# Reshaping a minibinder for NusG

The target is the transcription termination/antitermination protein NusG from Synechocystis sp.: MSFTDDQSPVAEQNKKTPSEGHWFAVQVASGCEKRVKLNLEQRIHTLDVADRILQVEIPKTPIVKIRKDGARVQGEEKIFPGYVLIRMIMDDDAWQVVKNTPHVINFVGSEQKRHYGRGRGHVLPMPLSHGEVERIFRHVDEQEPVVKIDMEIGDHIMVLSGPFKDFEGDVIEVSPERSKLKALLSIFGRETPVELEFTQVEKQN

The starting binder has 71 residues and three helices: SSERDRIQLFMIYVYLKENPNISEEDRKQVLRILREALEEHRRRRKNGSEEDEEFEEMLEYMIEMLERRLQ

The site on NusG includes the loop residues Gly162, Pro163, Phe164, Phe188 and Gly189, along with strand residues such as Phe167, Ile187, Arg190 and Thr192 through Glu195. Every change below is made in the binder, and any residue numbered above 71 belongs to the target. All structures and effects on binding are computed predictions, not measurements.

## Ile33Thr/Ala37Val

Q: If the starting design acquires Ile33Thr/Ala37Val, which way does binding move?

A: Sharply downward, by prediction, so the starting design stays. In helix 2, Ile33 lies against target Phe164, Ile187, Phe188 and Thr192. The mutant binds in a different orientation, with Thr33 touching Arg190 and hydrogen-bonding to Thr192, while Val37 keeps Phe188 and adds Arg190. A small polar threonine probably covers this greasy patch poorly, though the valine may share the blame.

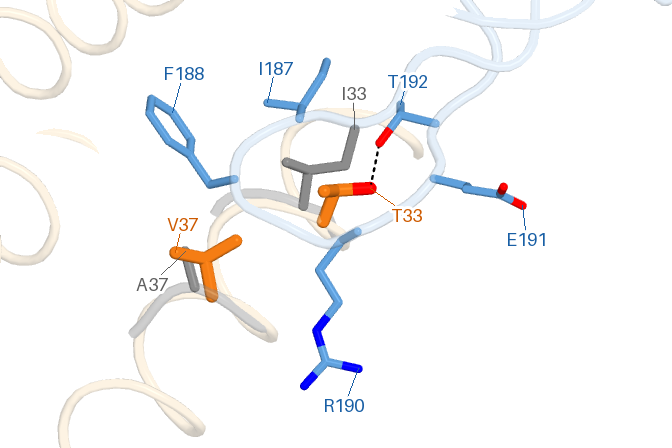
Ile33Thr/Ala37Val near target Ile187, Phe188, Arg190 and Thr192, with the old binder laid onto the new pose, old side chains gray, new ones orange and target residues blue. In every panel, a dashed line is a polar contact in that particular model; the discussion ignores those that don't recur across predictions.

## Phe10Glu/Gln29Tyr

Q: Consider Phe10Glu/Gln29Tyr: does binding drop?

A: Yes, it is predicted to drop, and neither change is kept. In helix 1, Phe10 rests on target Ile79 and Ile136, whereas charged Glu10 finds no steady partner. In helix 2, Tyr29 trades glutamine's backbone hydrogen bond with target Glu195 for one with Pro193, and touches Phe164 and Val194. The binder shifts, and its Arg32 loses its own bond to Pro193. Either change could be responsible.

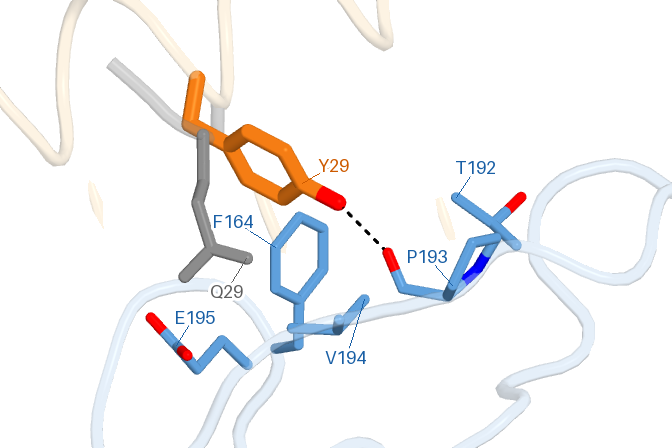
Gln29Tyr beside target Phe164, Pro193, Val194 and Glu195.

## Tyr15Thr/Tyr61Ile

Q: Does Tyr15Thr/Tyr61Ile raise, lower or preserve binding?

A: It probably lowers predicted binding, so the starting design remains. Thr15 in helix 1 still meets target Gly162 and Pro163. In helix 3, Ile61 grazes target Glu77, Lys78 and Pro81, where tyrosine has no steady contact. The binder also shifts. A broad ring at position 15 may cover the glycine-proline loop better, but the contacts offer no clear explanation.

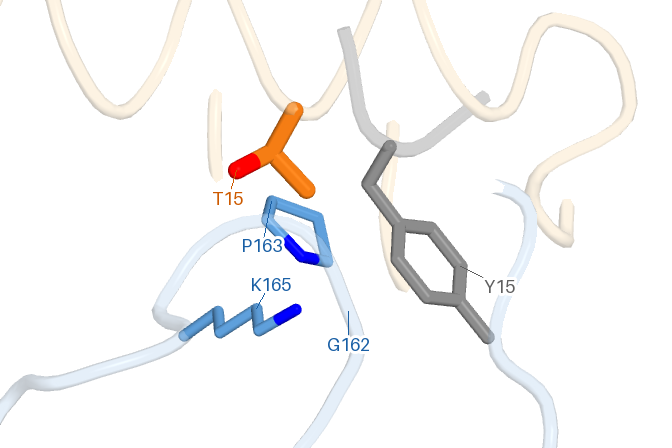
Tyr15Thr beside target Gly162, Pro163 and Lys165.

## Asp5Asn/Tyr15Trp

Q: Should I worry about what Asp5Asn/Tyr15Trp does to binding?

A: No, it is expected to enhance binding, and this mutant becomes the best design so far. Early in helix 1, Asn5 keeps aspartate's contact with target Phe188 and its hydrogen bond to the Gly189 backbone. Trp15 still covers Gly162 and Pro163 and, in a shifted pose, adds a hydrogen bond to the Gly162 backbone. An indole offers both a flat face and an NH donor, which may suit this loop, but removing the charge at position 5 could matter as much.

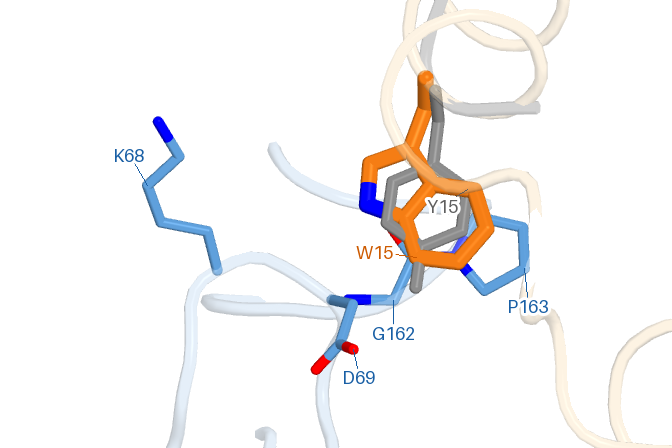
Tyr15Trp with target Lys68, Asp69, Gly162 and Pro163.

## Asn5Trp/Leu34Arg

Q: How does Asn5Trp/Leu34Arg rank against the best design so far?

A: Far below it in predicted binding, and it is set aside. Asn5 and helix 2's Leu34 both touch target Phe188 beforehand. The mutant cannot be placed reliably, so its contacts are unknown. Added bulk or a positive charge may disrupt the pocket around that ring.

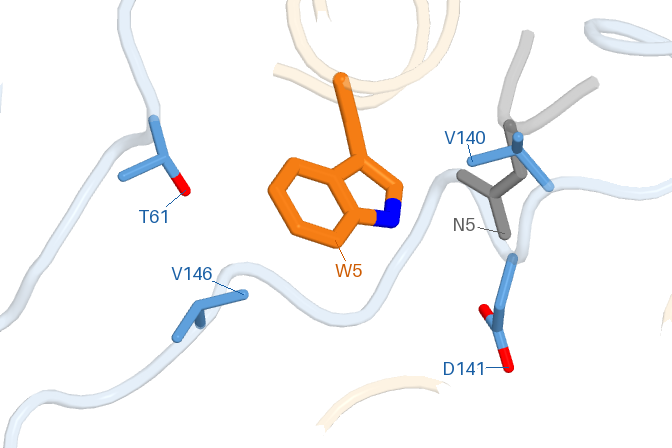
Asn5Trp with target Thr61, Val140, Asp141 and Val146, the old binder overlaid on the new pose.

## Asn5Ser/Asp26Phe

Q: Is Asn5Ser/Asp26Phe a stronger or a weaker candidate?

A: Much weaker, the prediction suggests, and it is dropped. Before the changes, Asn5 meets target Phe188 and Gly189, and Asp26 in helix 2 meets Pro163. Phenylalanine against proline is chemically plausible, yet no dependable pose emerges, leaving no new contacts to explain the result.

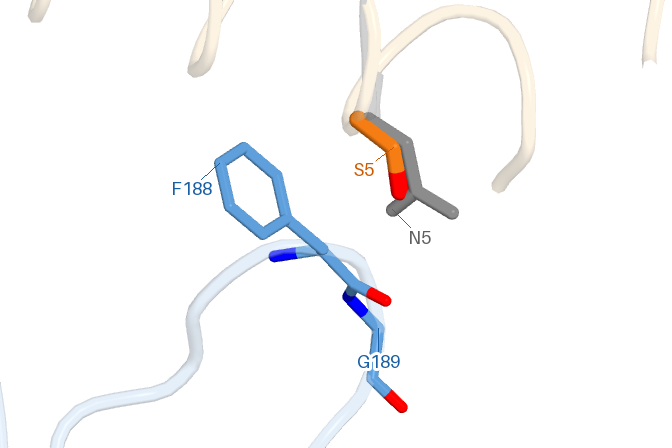
Asn5Ser with target Phe188 and Gly189, the old binder overlaid on the new pose.

## Leu9Ala/Glu40Asp

Q: If the best design so far acquires Leu9Ala/Glu40Asp, which way does binding move?

A: Slightly upward, by prediction, and both changes carry forward. Ala9 in helix 1 touches target Phe188 as leucine does, and Asp40 in helix 2, like glutamate, only brushes Arg190. Binder Ile12 and Leu59 now reach Phe188, while Gln8 loses Ile187. The smaller alanine may let its neighbors close around the ring, although its effect is not isolated.

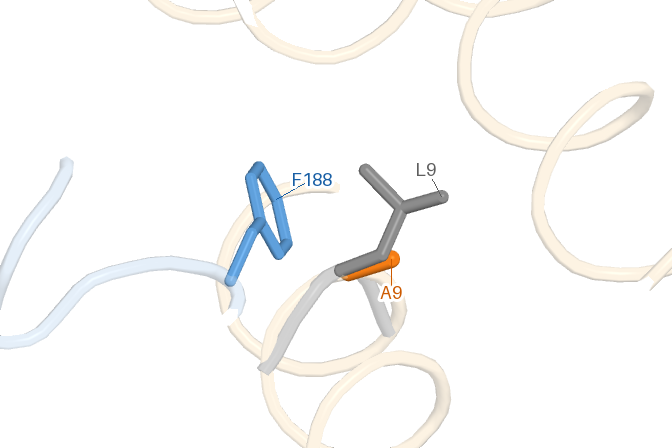
Leu9Ala beside target Phe188.

## Met11His/Val30Trp

Q: Consider Met11His/Val30Trp: does binding drop?

A: Yes, predicted binding drops steeply, and the pair is discarded. Met11 in helix 1 touches target Phe167, whereas His11 hydrogen-bonds to His139. Trp30 in helix 2 keeps valine's partners, Pro163 and Phe164. However, the binder shifts and loses three polar links to the target: Gln8 to Ser186, Trp15 to Gly162, and the salt bridge from Glu25 to Lys180. One reading is that tryptophan is too large for position 30 and displaces the binder.

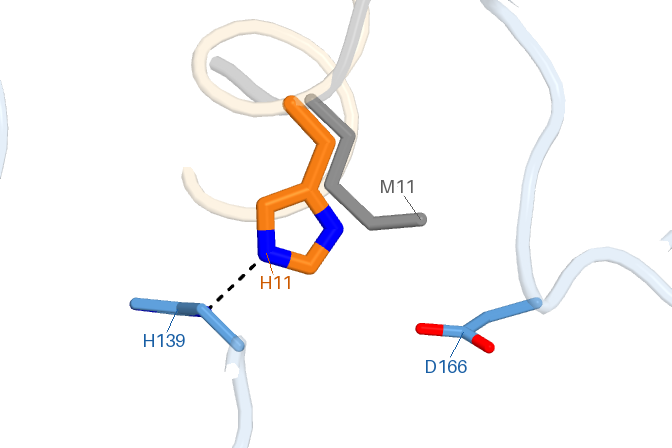
Met11His with target His139 and Asp166, the old binder overlaid on the new pose.

## Leu34Phe/Ala37Gly

Q: Does Leu34Phe/Ala37Gly raise, lower or preserve binding?

A: It probably lowers computed binding, so neither change stays. Both helix 2 positions face target Phe188. Phe34 maintains that contact, but Gly37 only skims Phe188 and Arg190. Binder Ile12 also loses Phe188, and Met11 loses Phe167. Thinner packing, or glycine's tendency to loosen a helix, may outweigh gains such as a salt bridge from binder Glu36 to Arg190.

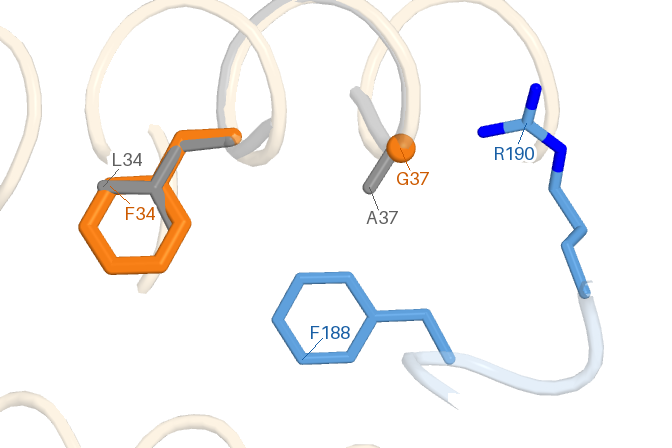
Leu34Phe/Ala37Gly beside target Phe188 and Arg190.

## Trp15Tyr/Asp40Tyr

Q: Should I worry about what Trp15Tyr/Asp40Tyr does to binding?

A: No, predicted binding is about the same, and the best design so far is retained. Tyr15 still covers target Gly162 and Pro163 but lacks tryptophan's hydrogen bond. Tyr40 lies against Arg190, which aspartate only brushes. Either that hydrogen bond matters little or the new contacts make up for it.

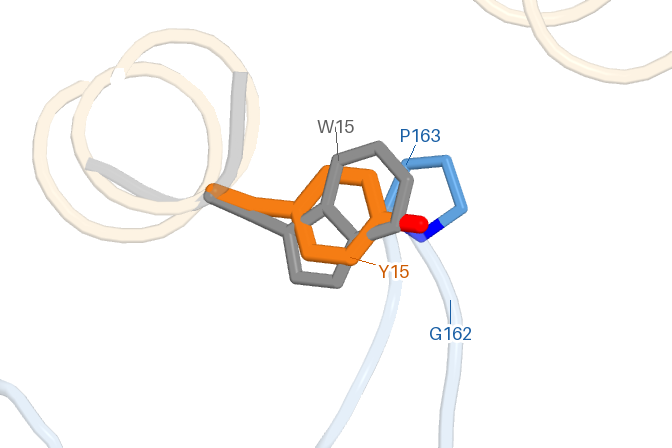
Trp15Tyr with target Gly162 and Pro163, the old binder overlaid on the new pose.

## Met11Arg/Met58Ala

Q: How does Met11Arg/Met58Ala rank against the best design so far?

A: About level in modelled binding, so it is not adopted. Arg11 exchanges methionine's contact with target Phe167 for a salt bridge with Glu132. Position 58 in helix 3 has no steady target partner before or after. Neither methionine appears essential.

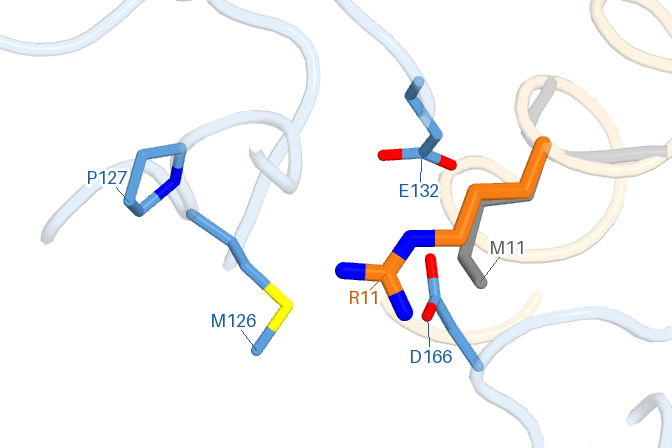
Met11Arg with target Met126, Pro127, Glu132 and Asp166, the old binder overlaid on the new pose.

## Trp15Leu/Ala37Asp

Q: Is Trp15Leu/Ala37Asp a stronger or a weaker candidate?

A: Far weaker, by prediction, and it goes no further. Leu15 removes the ring that covers target Gly162 and Pro163, and Asp37 puts a carboxylate where alanine meets Phe188. Burying a charge against an aromatic ring is likely costly, but with no trustworthy pose and two changes at once, the cause is uncertain.

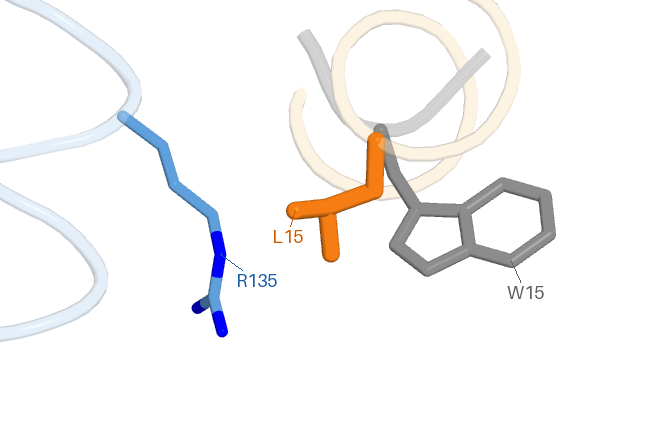
Trp15Leu with target Arg135, the old binder overlaid on the new pose.

## Ile12Leu/Phe55Asn

Q: If the best design so far acquires Ile12Leu/Phe55Asn, which way does binding move?

A: A long way down in the prediction, so both changes are left behind. Ile12 in helix 1 touches target Phe164, Phe167 and Phe188, and Phe55 in helix 3 also meets Phe188. The mutant has no reliable placement. Polar Asn55 may remove a wall of the hydrophobic pocket, and leucine's different branching may fit the three rings less well.

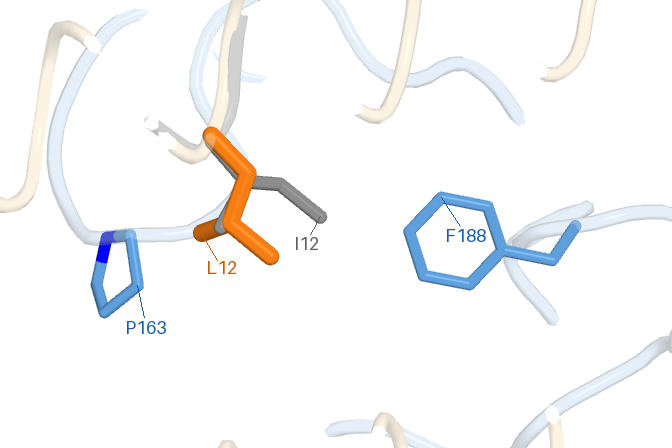
Ile12Leu with target Pro163 and Phe188, the old binder overlaid on the new pose.

## Met11Lys/Glu18Gln

Q: Consider Met11Lys/Glu18Gln: does binding drop?

A: No, it is predicted to climb slightly, making this the best design so far. Lys11 gives up methionine's contact with target Phe167 and gains no steady partner. Position 18, also in helix 1, has none before or after. The pair makes the binder's charge more positive, but the contacts do not explain the gain.

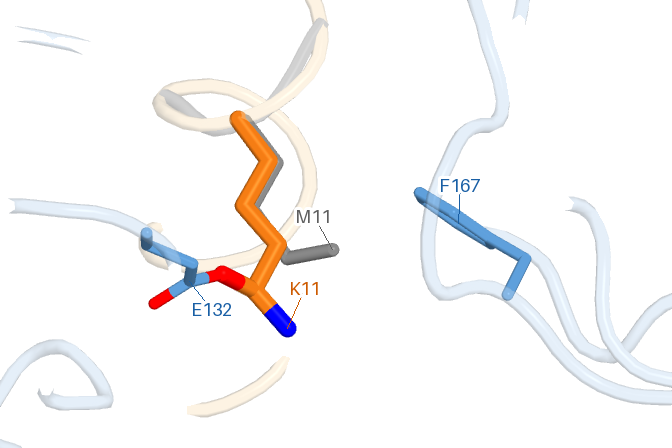
Met11Lys with target Glu132 and Phe167, the old binder overlaid on the new pose.

## Asn5His/Gln8Val

Q: Does Asn5His/Gln8Val raise, lower or preserve binding?

A: It greatly lowers predicted binding and is not kept. His5 still touches target Phe188, and Val8, a turn along helix 1, still touches Phe167 and Phe188. Valine's side chain, however, cannot make glutamine's hydrogen bonds to the backbone of Ser186 and Phe188. The binder shifts, and its Ile12 loses Phe167. Those bonds plausibly position the helix, though histidine may contribute to the loss.

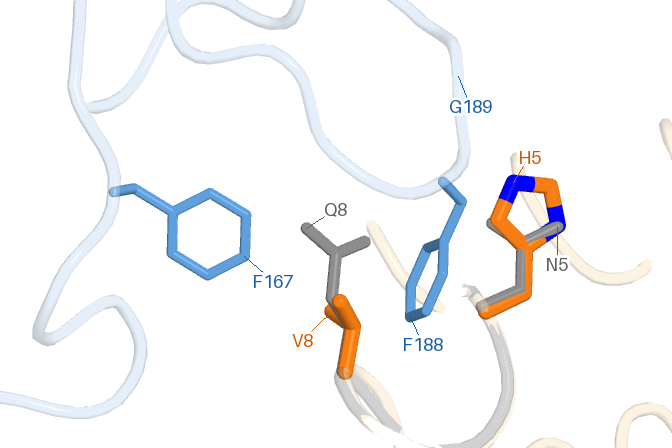
Asn5His/Gln8Val with target Phe167, Phe188 and Gly189, the old binder overlaid on the new pose.

## The final design and what NusG wants

The best design overall carries Asp5Asn/Leu9Ala/Met11Lys/Tyr15Trp/Glu18Gln/Glu40Asp. Its predicted binding is far better than that of the starting design, and its interface is modelled with moderate confidence.

Final sequence: SSERNRIQAFKIYVWLKQNPNISEEDRKQVLRILREALEDHRRRRKNGSEEDEEFEEMLEYMIEMLERRLQ

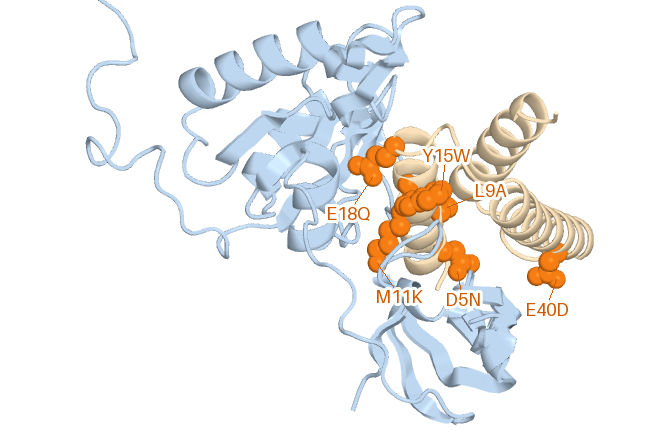
The whole final complex, with the target pale blue, the binder pale orange and side chains that differ from the start as orange spheres.

The predictions favor an uncharged pocket around target Phe188, formed by binder Asn5, Gln8, Ala9, Leu34, Ala37, Phe55 and Leu59, with small side chains at 9 and 37. They also favor aliphatic Ile12, Val30 and Ile33 across the target patch of Pro163, Phe164, Phe167 and Ile187, and an aromatic residue at 15 over Gly162 and Pro163.

Around this packing, the favored design hydrogen-bonds to the target backbone through Gln8, Trp15, Gln29 and Arg32, while its acidic Glu25 and Asp40 pair with target Lys180 and Arg190. Binder position 11 tolerates a long basic side chain.

Because the changes come in pairs, blame for any single one is tentative. Still, the predictions argue against charge at binder positions 34 and 37, glycine at 37, small polar residues at 33 and 55, bulky rings at 26, 29 and 30, and losing either the ring at 15 or the hydrogen bonds of Gln8.